# Designing a minibinder against a ferritin family protein from Vallitalea

Target sequence: MMNQANVQEILRFAITIEEEGVTFYNKYSELAKGDMKKLLLTLASDEKAHAEVFQQMLDELDTSVDDYLFQEEVDSYFRFYANHVAFNRRKEKLTSIIEVLKVAIETEKITTEFYRGLIPKTSDDKVLAILNRLVDEETKHQHVLEDYLKTVM

Starting binder: MSEEEKEELRKDLELLVAMFRSMEKMIMRGIDENEGDPDDPEVAEALAALRRAIARLERRIEEIREELRQ

Predicted starting complex, target first:
Amino acid sequence: MMNQANVQEILRFAITIEEEGVTFYNKYSELAKGDMKKLLLTLASDEKAHAEVFQQMLDELDTSVDDYLFQEEVDSYFRFYANHVAFNRRKEKLTSIIEVLKVAIETEKITTEFYRGLIPKTSDDKVLAILNRLVDEETKHQHVLEDYLKTVM
Amino acid sequence: MSEEEKEELRKDLELLVAMFRSMEKMIMRGIDENEGDPDDPEVAEALAALRRAIARLERRIEEIREELRQ
Repeated sequence: MMNQANVQEILRFAITIEEEGVTFYNKYSELAKGDMKKLLLTLASDEKAHAEVFQQMLDELDTSVDDYLFQEEVDSYFRFYANHVAFNRRKEKLTSIIEVLKVAIETEKITTEFYRGLIPKTSDDKVLAILNRLVDEETKHQHVLEDYLKTVM
Repeated sequence: MSEEEKEELRKDLELLVAMFRSMEKMIMRGIDENEGDPDDPEVAEALAALRRAIARLERRIEEIREELRQ
């Protein structure tokens, strides 16, 4: 029986972050026009597609729960991180496109650095594949946002 | 549980501890930079839950290490 506890928790965390991204990008797409609106809607769609892929991977895991898996406590922290550290770390409503872009870029950087920091702490090939995919996808989002920010500054 | 299975479990639990400690650090960084209110019940609850999870994982890791020393 393969132990999949760390894969499960990493996938659940990633899904939570991707879903918060969908909410953030959709919310601020309503305040944007033209190319900015299209960019934010595209990022929301990408985040949603990622969450669906990771959910499917999670659903395929055989999860015999051990006492060390503290689902209730971990879920509480994942909700806190999503709401206060990632996309909503600035509790005040953002009112300018430049502020929205800067918050999004910082969040993608923080999330990428989080996943990248875990890579040297494991030799599990399945975990490494998931982490590398997350780093690649978040880095692409960071670059797209940075390129757009250059056009509006 | 075989020694190999115990060693694999130990590594899994250590990765979870590293993940949770990184999350704790990010919360504390936000409080230090005045982005979070340390008295917010939601913040306090999240930190308490995270610290309880870490402590339980570390106890299990130490139990496994002791078993492997036999």

All structures and binding outcomes here are computed predictions, not measurements.

## Mutant 1

Which direction does predicted binding move with leucine in place of the binder's Met19 and isoleucine in place of its Met26?

Result: Sharply downward, so the starting design remains the incumbent, the best so far. On helix 1, Met19 packs against target Ile10, Phe13, Phe78, Phe114 and Leu118, and Met26 against target Tyr81 and Ile110. The mutant has no reliable pose. Branched side chains may fit poorly where flexible methionine does, but either edit could be responsible.

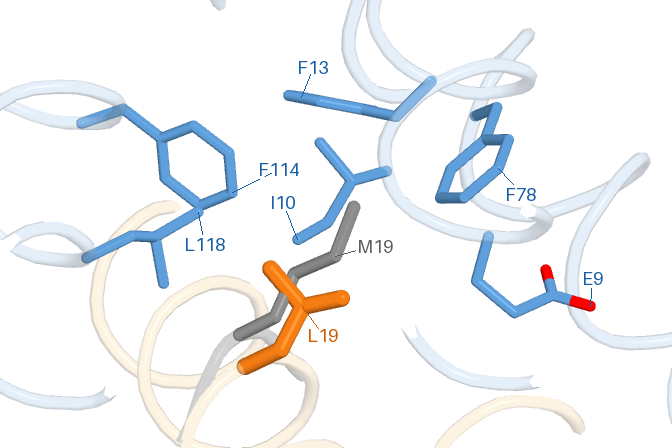
Leucine in place of Met19 near target Phe13, Phe78 and Phe114, with the old side chain gray, the new orange and the target's residues blue. Throughout, dashed lines are the polar contacts of just the one model drawn; the text goes by what most predictions agree on, which may be fewer bonds.

## Mutant 2

With tyrosine in place of Glu35 and tryptophan in place of Arg56, is the binder predicted to be worse than the incumbent?

Result: Yes, it is worse. Loop residue Glu35 has no stable contact, while Arg56 on helix 2 touches target Phe70 and forms a salt bridge with target Glu73. Tryptophan cannot supply that charge, a possible cause, though the mutant's pose is too uncertain to tell.

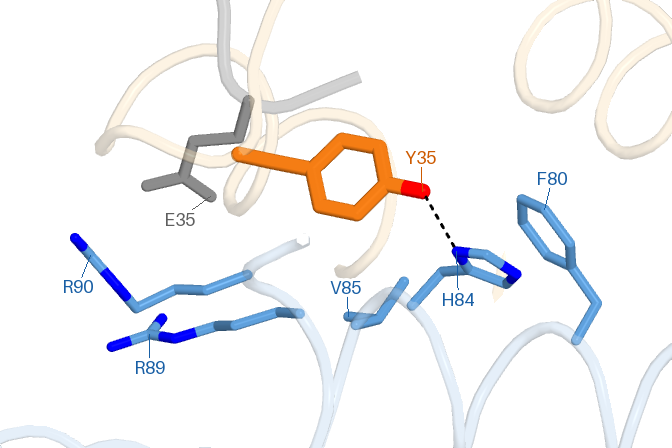
Tyrosine in place of Glu35, with target Phe80, His84 and Arg89.

## Mutant 3

Does tryptophan in place of Leu13 outperform the incumbent in predicted binding?

Result: No, it probably underperforms. Leucine on helix 1 rests against target Tyr68, which the bulkier tryptophan only grazes. Binder Asp40 also loses its salt bridge to target Lys91.

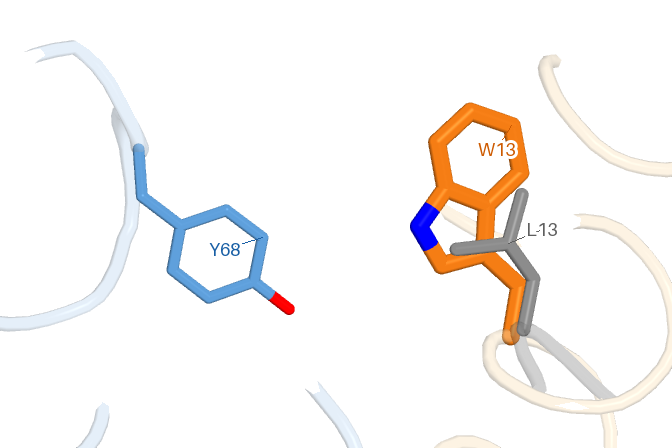
Tryptophan in place of Leu13, with target Tyr68.

## Mutant 4

Which way does predicted binding move with threonine in place of Ala53?

Result: Sharply upward, making this the incumbent. Alanine on helix 2 touches target Phe70; threonine packs against target Tyr77 and hydrogen-bonds to it and to Glu73. Its hydroxyl likely satisfies these polar neighbors, outweighing the loss of binder Asp40's salt bridge and binder Glu42's hydrogen bond to target His84.

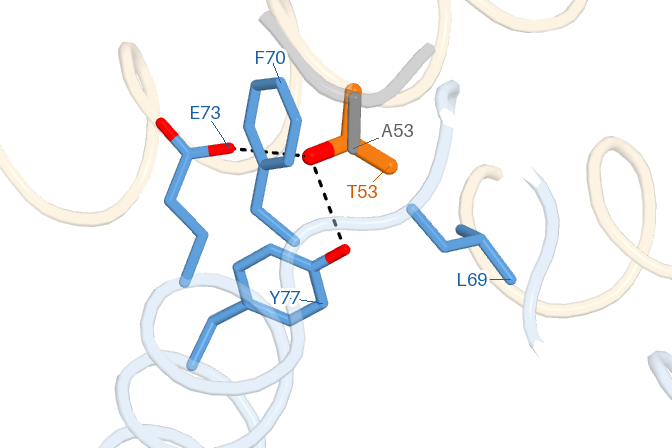
Threonine in place of Ala53, with target Glu73 and Tyr77.

## Mutant 5

Is phenylalanine in place of Leu15 predicted to bind worse than the incumbent?

Result: No, it is better, and is carried forward. This helix 1 position keeps target Asn6, Lys121, Thr122 and Val127 and now reaches Leu118. The ring plausibly fills the space more fully, although binder Met19 loses target Phe114.

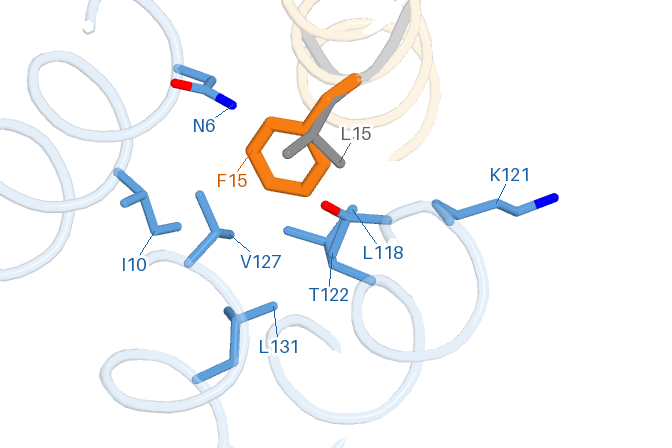
Phenylalanine in place of Leu15, with target Leu118, Lys121 and Val127.

## Mutant 6

Does asparagine in place of Ala18 outperform the incumbent in predicted binding?

Result: No, they perform alike, and alanine stays. Both lie against target Lys121 from helix 1, and the amide finds no hydrogen bond.

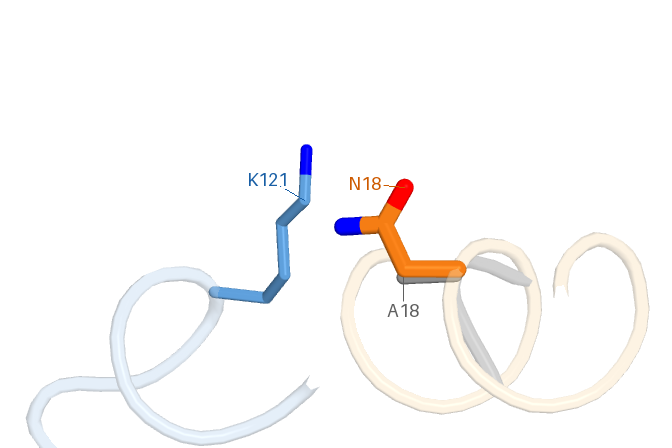
Asparagine in place of Ala18, with target Lys121.

## Mutant 7

Where does predicted binding go with glutamate in place of Ser22?

Result: Nowhere; it stays flat, and the edit is dropped. Serine on helix 1 touches target Phe114, and glutamate adds Leu118. Placing a charge beside these nonpolar residues may cancel the extra packing.

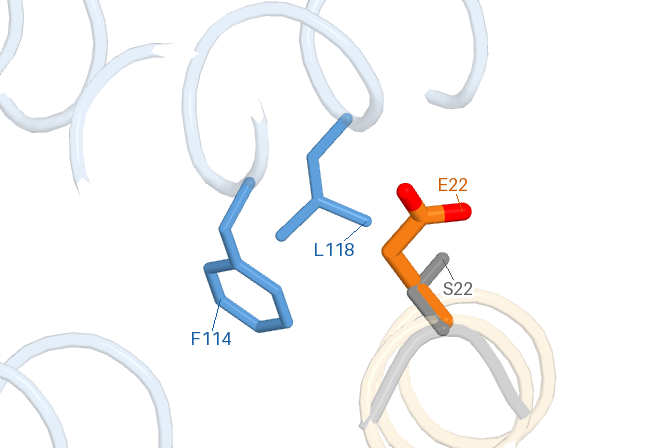
Glutamate in place of Ser22, with target Phe114 and Leu118.

## Mutant 8

Is lysine in place of Arg52 predicted to bind worse than the incumbent?

Result: No, it is equivalent, and arginine stays. Arginine on helix 2 pairs with target Glu73, whereas lysine makes no lasting contact. That salt bridge appears dispensable.

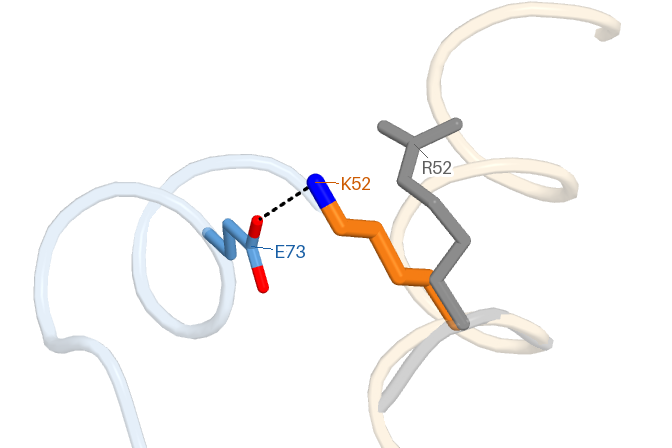
Lysine in place of Arg52, with target Glu73.

## Mutant 9

Does isoleucine in place of Phe20 outperform the incumbent in predicted binding?

Result: No, it underperforms badly. From helix 1, phenylalanine nestles among target Leu69, Val74, Tyr77 and Phe78. Isoleucine yields no dependable pose, suggesting that this patch needs the ring's size and shape as well as its hydrophobicity.

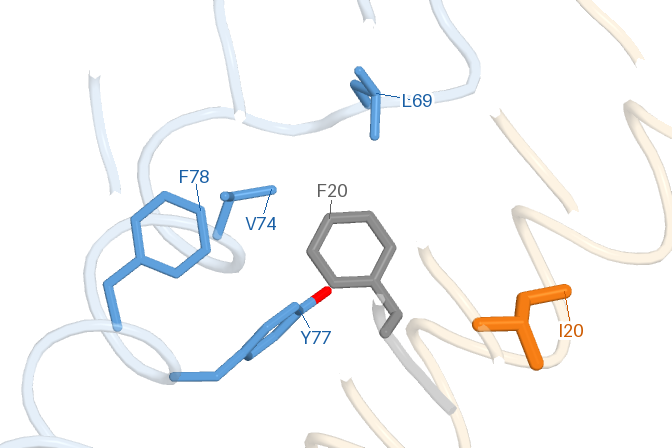
Isoleucine in place of Phe20, overlaid on the earlier pose, with target Val74, Tyr77 and Phe78.

## Mutant 10

Which direction does predicted binding move with tyrosine in place of Phe15 and histidine in place of Met19?

Result: Steeply downward. Phe15 and Met19 both pack against target Leu118 and nearby nonpolar residues, and the mutant cannot be placed with confidence. Burying a polar group there is likely costly, but the edits' effects cannot be separated.

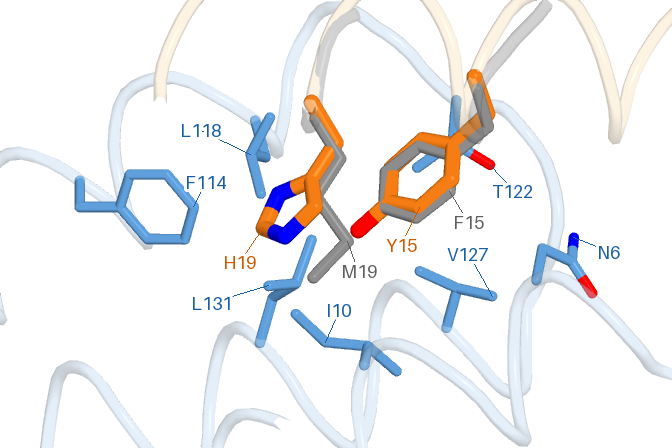
Tyrosine in place of Phe15 and histidine in place of Met19, overlaid on the earlier pose, with target Ile10, Leu118 and Val127.

## Mutant 11

With valine in place of Leu16 and tyrosine in place of Met23, is predicted binding worse than the incumbent's?

Result: Yes, far worse. On helix 1, valine keeps leucine's contacts with target Ala5, Asn6 and Glu9. Tyrosine keeps methionine's with target Phe13, Tyr77 and Phe114 but loses Phe78 and Tyr81. Binder Thr53's hydrogen bond to target Tyr77 and Arg56's salt bridge also vanish. The rigid ring may disturb this aromatic cluster, though valine could contribute.

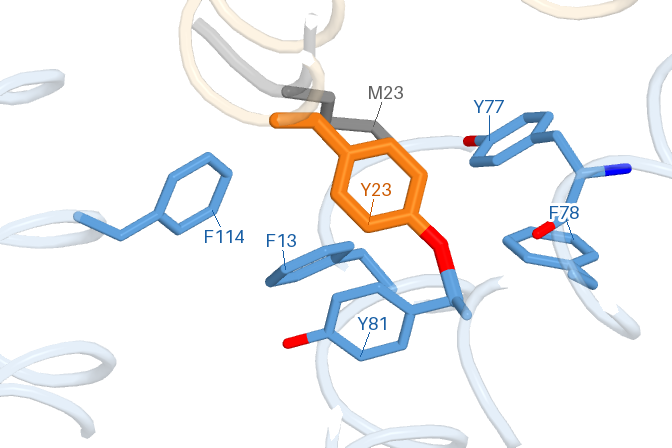
Tyrosine in place of Met23, with target Phe13, Tyr77 and Phe78.

## Mutant 12

With glutamate in place of Asp12 and tyrosine in place of Leu50, is the binder predicted to outperform the incumbent?

Result: No, it falls far short. Asp12 on helix 1 hydrogen-bonds to target Asn6; glutamate holds no steady contact. Leu50 on helix 2 packs against target Tyr77; tyrosine merely brushes Phe80. Either loss could matter.

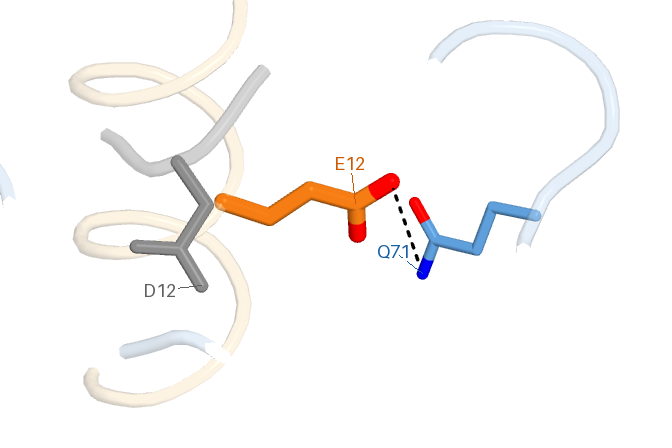
Glutamate in place of Asp12, with target Gln71 and the old binder overlaid on the new pose.

## Mutant 13

Which way does predicted binding move with lysine in place of Leu9?

Result: It stays flat, and leucine remains. Leucine, early in helix 1, touches target Asn3. Lysine keeps this, adding a salt bridge to target Asp66 and a hydrogen bond to Tyr68. These bonds may only repay the cost of displacing water.

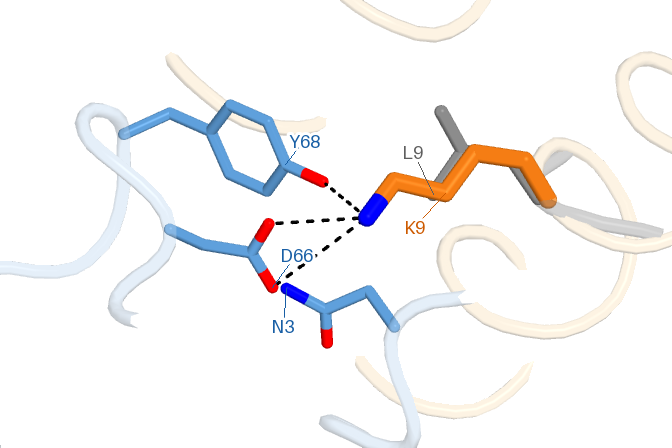
Lysine in place of Leu9, with target Asn3, Asp66 and Tyr68.

## Mutant 14

Is tyrosine in place of Leu9 predicted to bind worse than the incumbent?

Result: No, it is equivalent, and is not kept. Tyrosine retains target Asn3 and hydrogen-bonds to Asp66, while binder Leu13 loses target Tyr68. Position 9 seems tolerant.

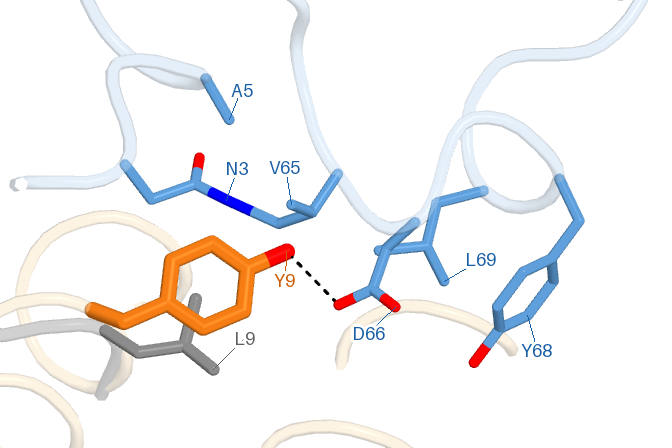
Tyrosine in place of Leu9, with target Asn3, Asp66 and Tyr68.

## Mutant 15

With isoleucine in place of Met19 and phenylalanine in place of Leu57, is the binder predicted to outperform the incumbent?

Result: No, it underperforms by a wide margin. Isoleucine keeps target Leu118 but loses Ile10, Phe13 and Phe78, and position 57 on helix 2 trades target Tyr68 for Phe70. Isoleucine's shorter reach is a plausible, though unisolated, cause.

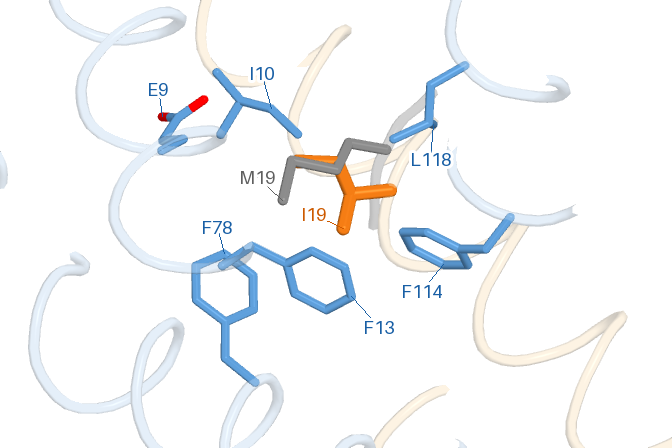
Isoleucine in place of Met19, with target Phe13, Phe78 and Leu118.

## Mutant 16

Which direction does predicted binding move with threonine in place of Asp12 and leucine in place of Ser22?

Result: Upward, and both edits join the incumbent. Threonine gives up aspartate's hydrogen bond but packs against target Ala5 and Asn6 and removes a negative charge near target Asp124. Leucine extends serine's contact with target Phe114 to Gly117 and Leu118. Reduced repulsion, added nonpolar packing or both could explain the gain.

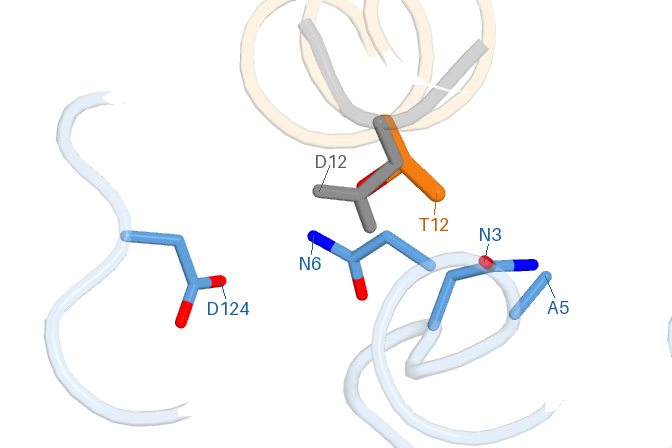
Threonine in place of Asp12, with target Ala5, Asn6 and Asp124.

## Mutant 17

Is arginine in place of Phe20 predicted to bind worse than the incumbent?

Result: Yes, much worse. Phenylalanine lies against target Tyr77 and Phe78, and arginine leaves no trustworthy pose. Like isoleucine, it lacks the aromatic ring, and its charge probably suits the patch poorly.

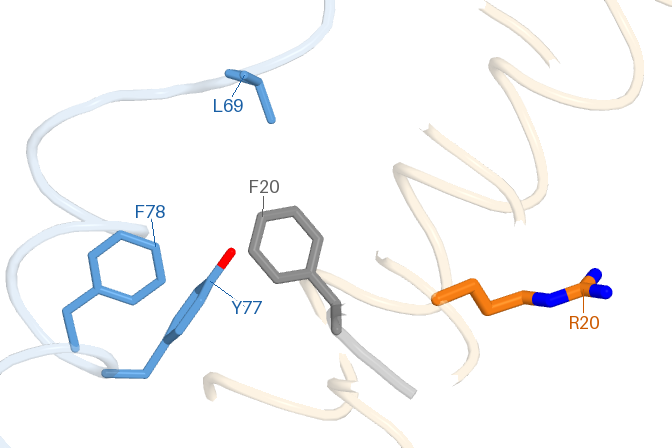
Arginine in place of Phe20, overlaid on the earlier pose, with target Tyr77 and Phe78.

## Mutant 18

With alanine in place of Thr53 and methionine in place of Arg60, is the binder predicted to outperform the incumbent?

Result: No, it underperforms. Alanine still touches target Tyr77 but cannot hydrogen-bond to it, and methionine on helix 2 loses arginine's contact with target Tyr68. The drop agrees with Mutant 4, though the second edit may share responsibility.

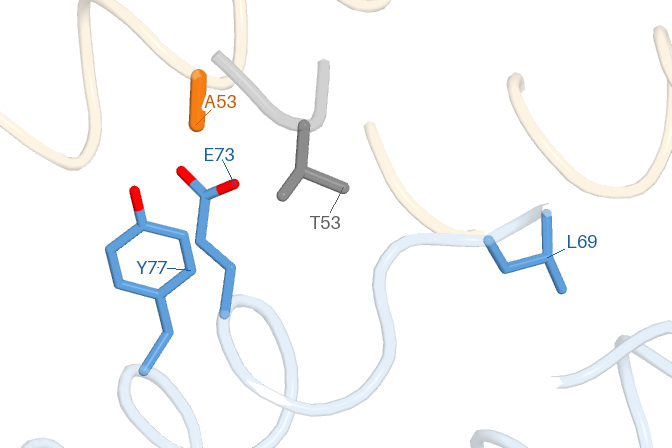
Alanine in place of Thr53, with target Glu73 and Tyr77.

## What the predictions favor

The best design is Mutant 16, carrying Thr12, Phe15, Leu22 and Thr53, and its predicted binding is far better than the starting design's.

Final binder: MSEEEKEELRKTLEFLVAMFRLMEKMIMRGIDENEGDPDDPEVAEALAALRRTIARLERRIEEIREELRQ

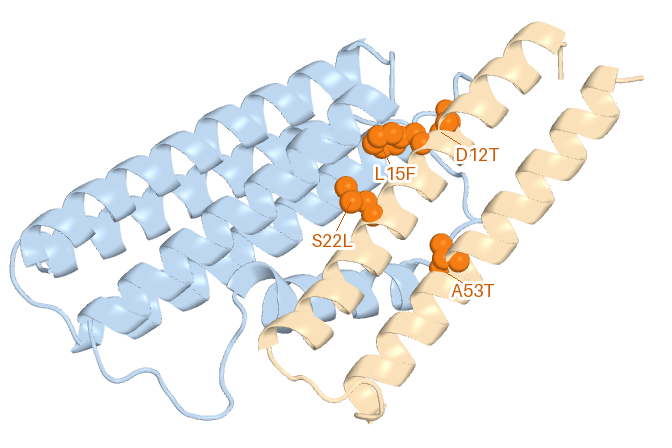
The final complex, with the target pale blue, the binder pale orange and side chains that differ from the start as orange spheres.

The predictions favor a nonpolar face on binder helix 1: phenylalanine at 15 against target Leu118 and Val127, phenylalanine at 20 against target Tyr77 and Phe78, and flexible methionines at 19 and 23 reaching target Phe13 and Phe78. The methionines are changed only alongside other edits, so their case is less certain. Neutral Thr12 near target Asp124 and nonpolar Leu22 against target Phe114 are favored as a pair.

On helix 2, the predictions favor a small hydrogen-bonding side chain, threonine, at 53 beside target Tyr77, with Leu50, Arg56 and Leu57 best left alone on the evidence of paired edits. Binder positions 9, 18 and 52 tolerate the changes tried without gain. The edits to avoid are those that remove the ring at 20 and, more tentatively, those that put branched or polar residues at 19 or large rings at 13, 23 and 50.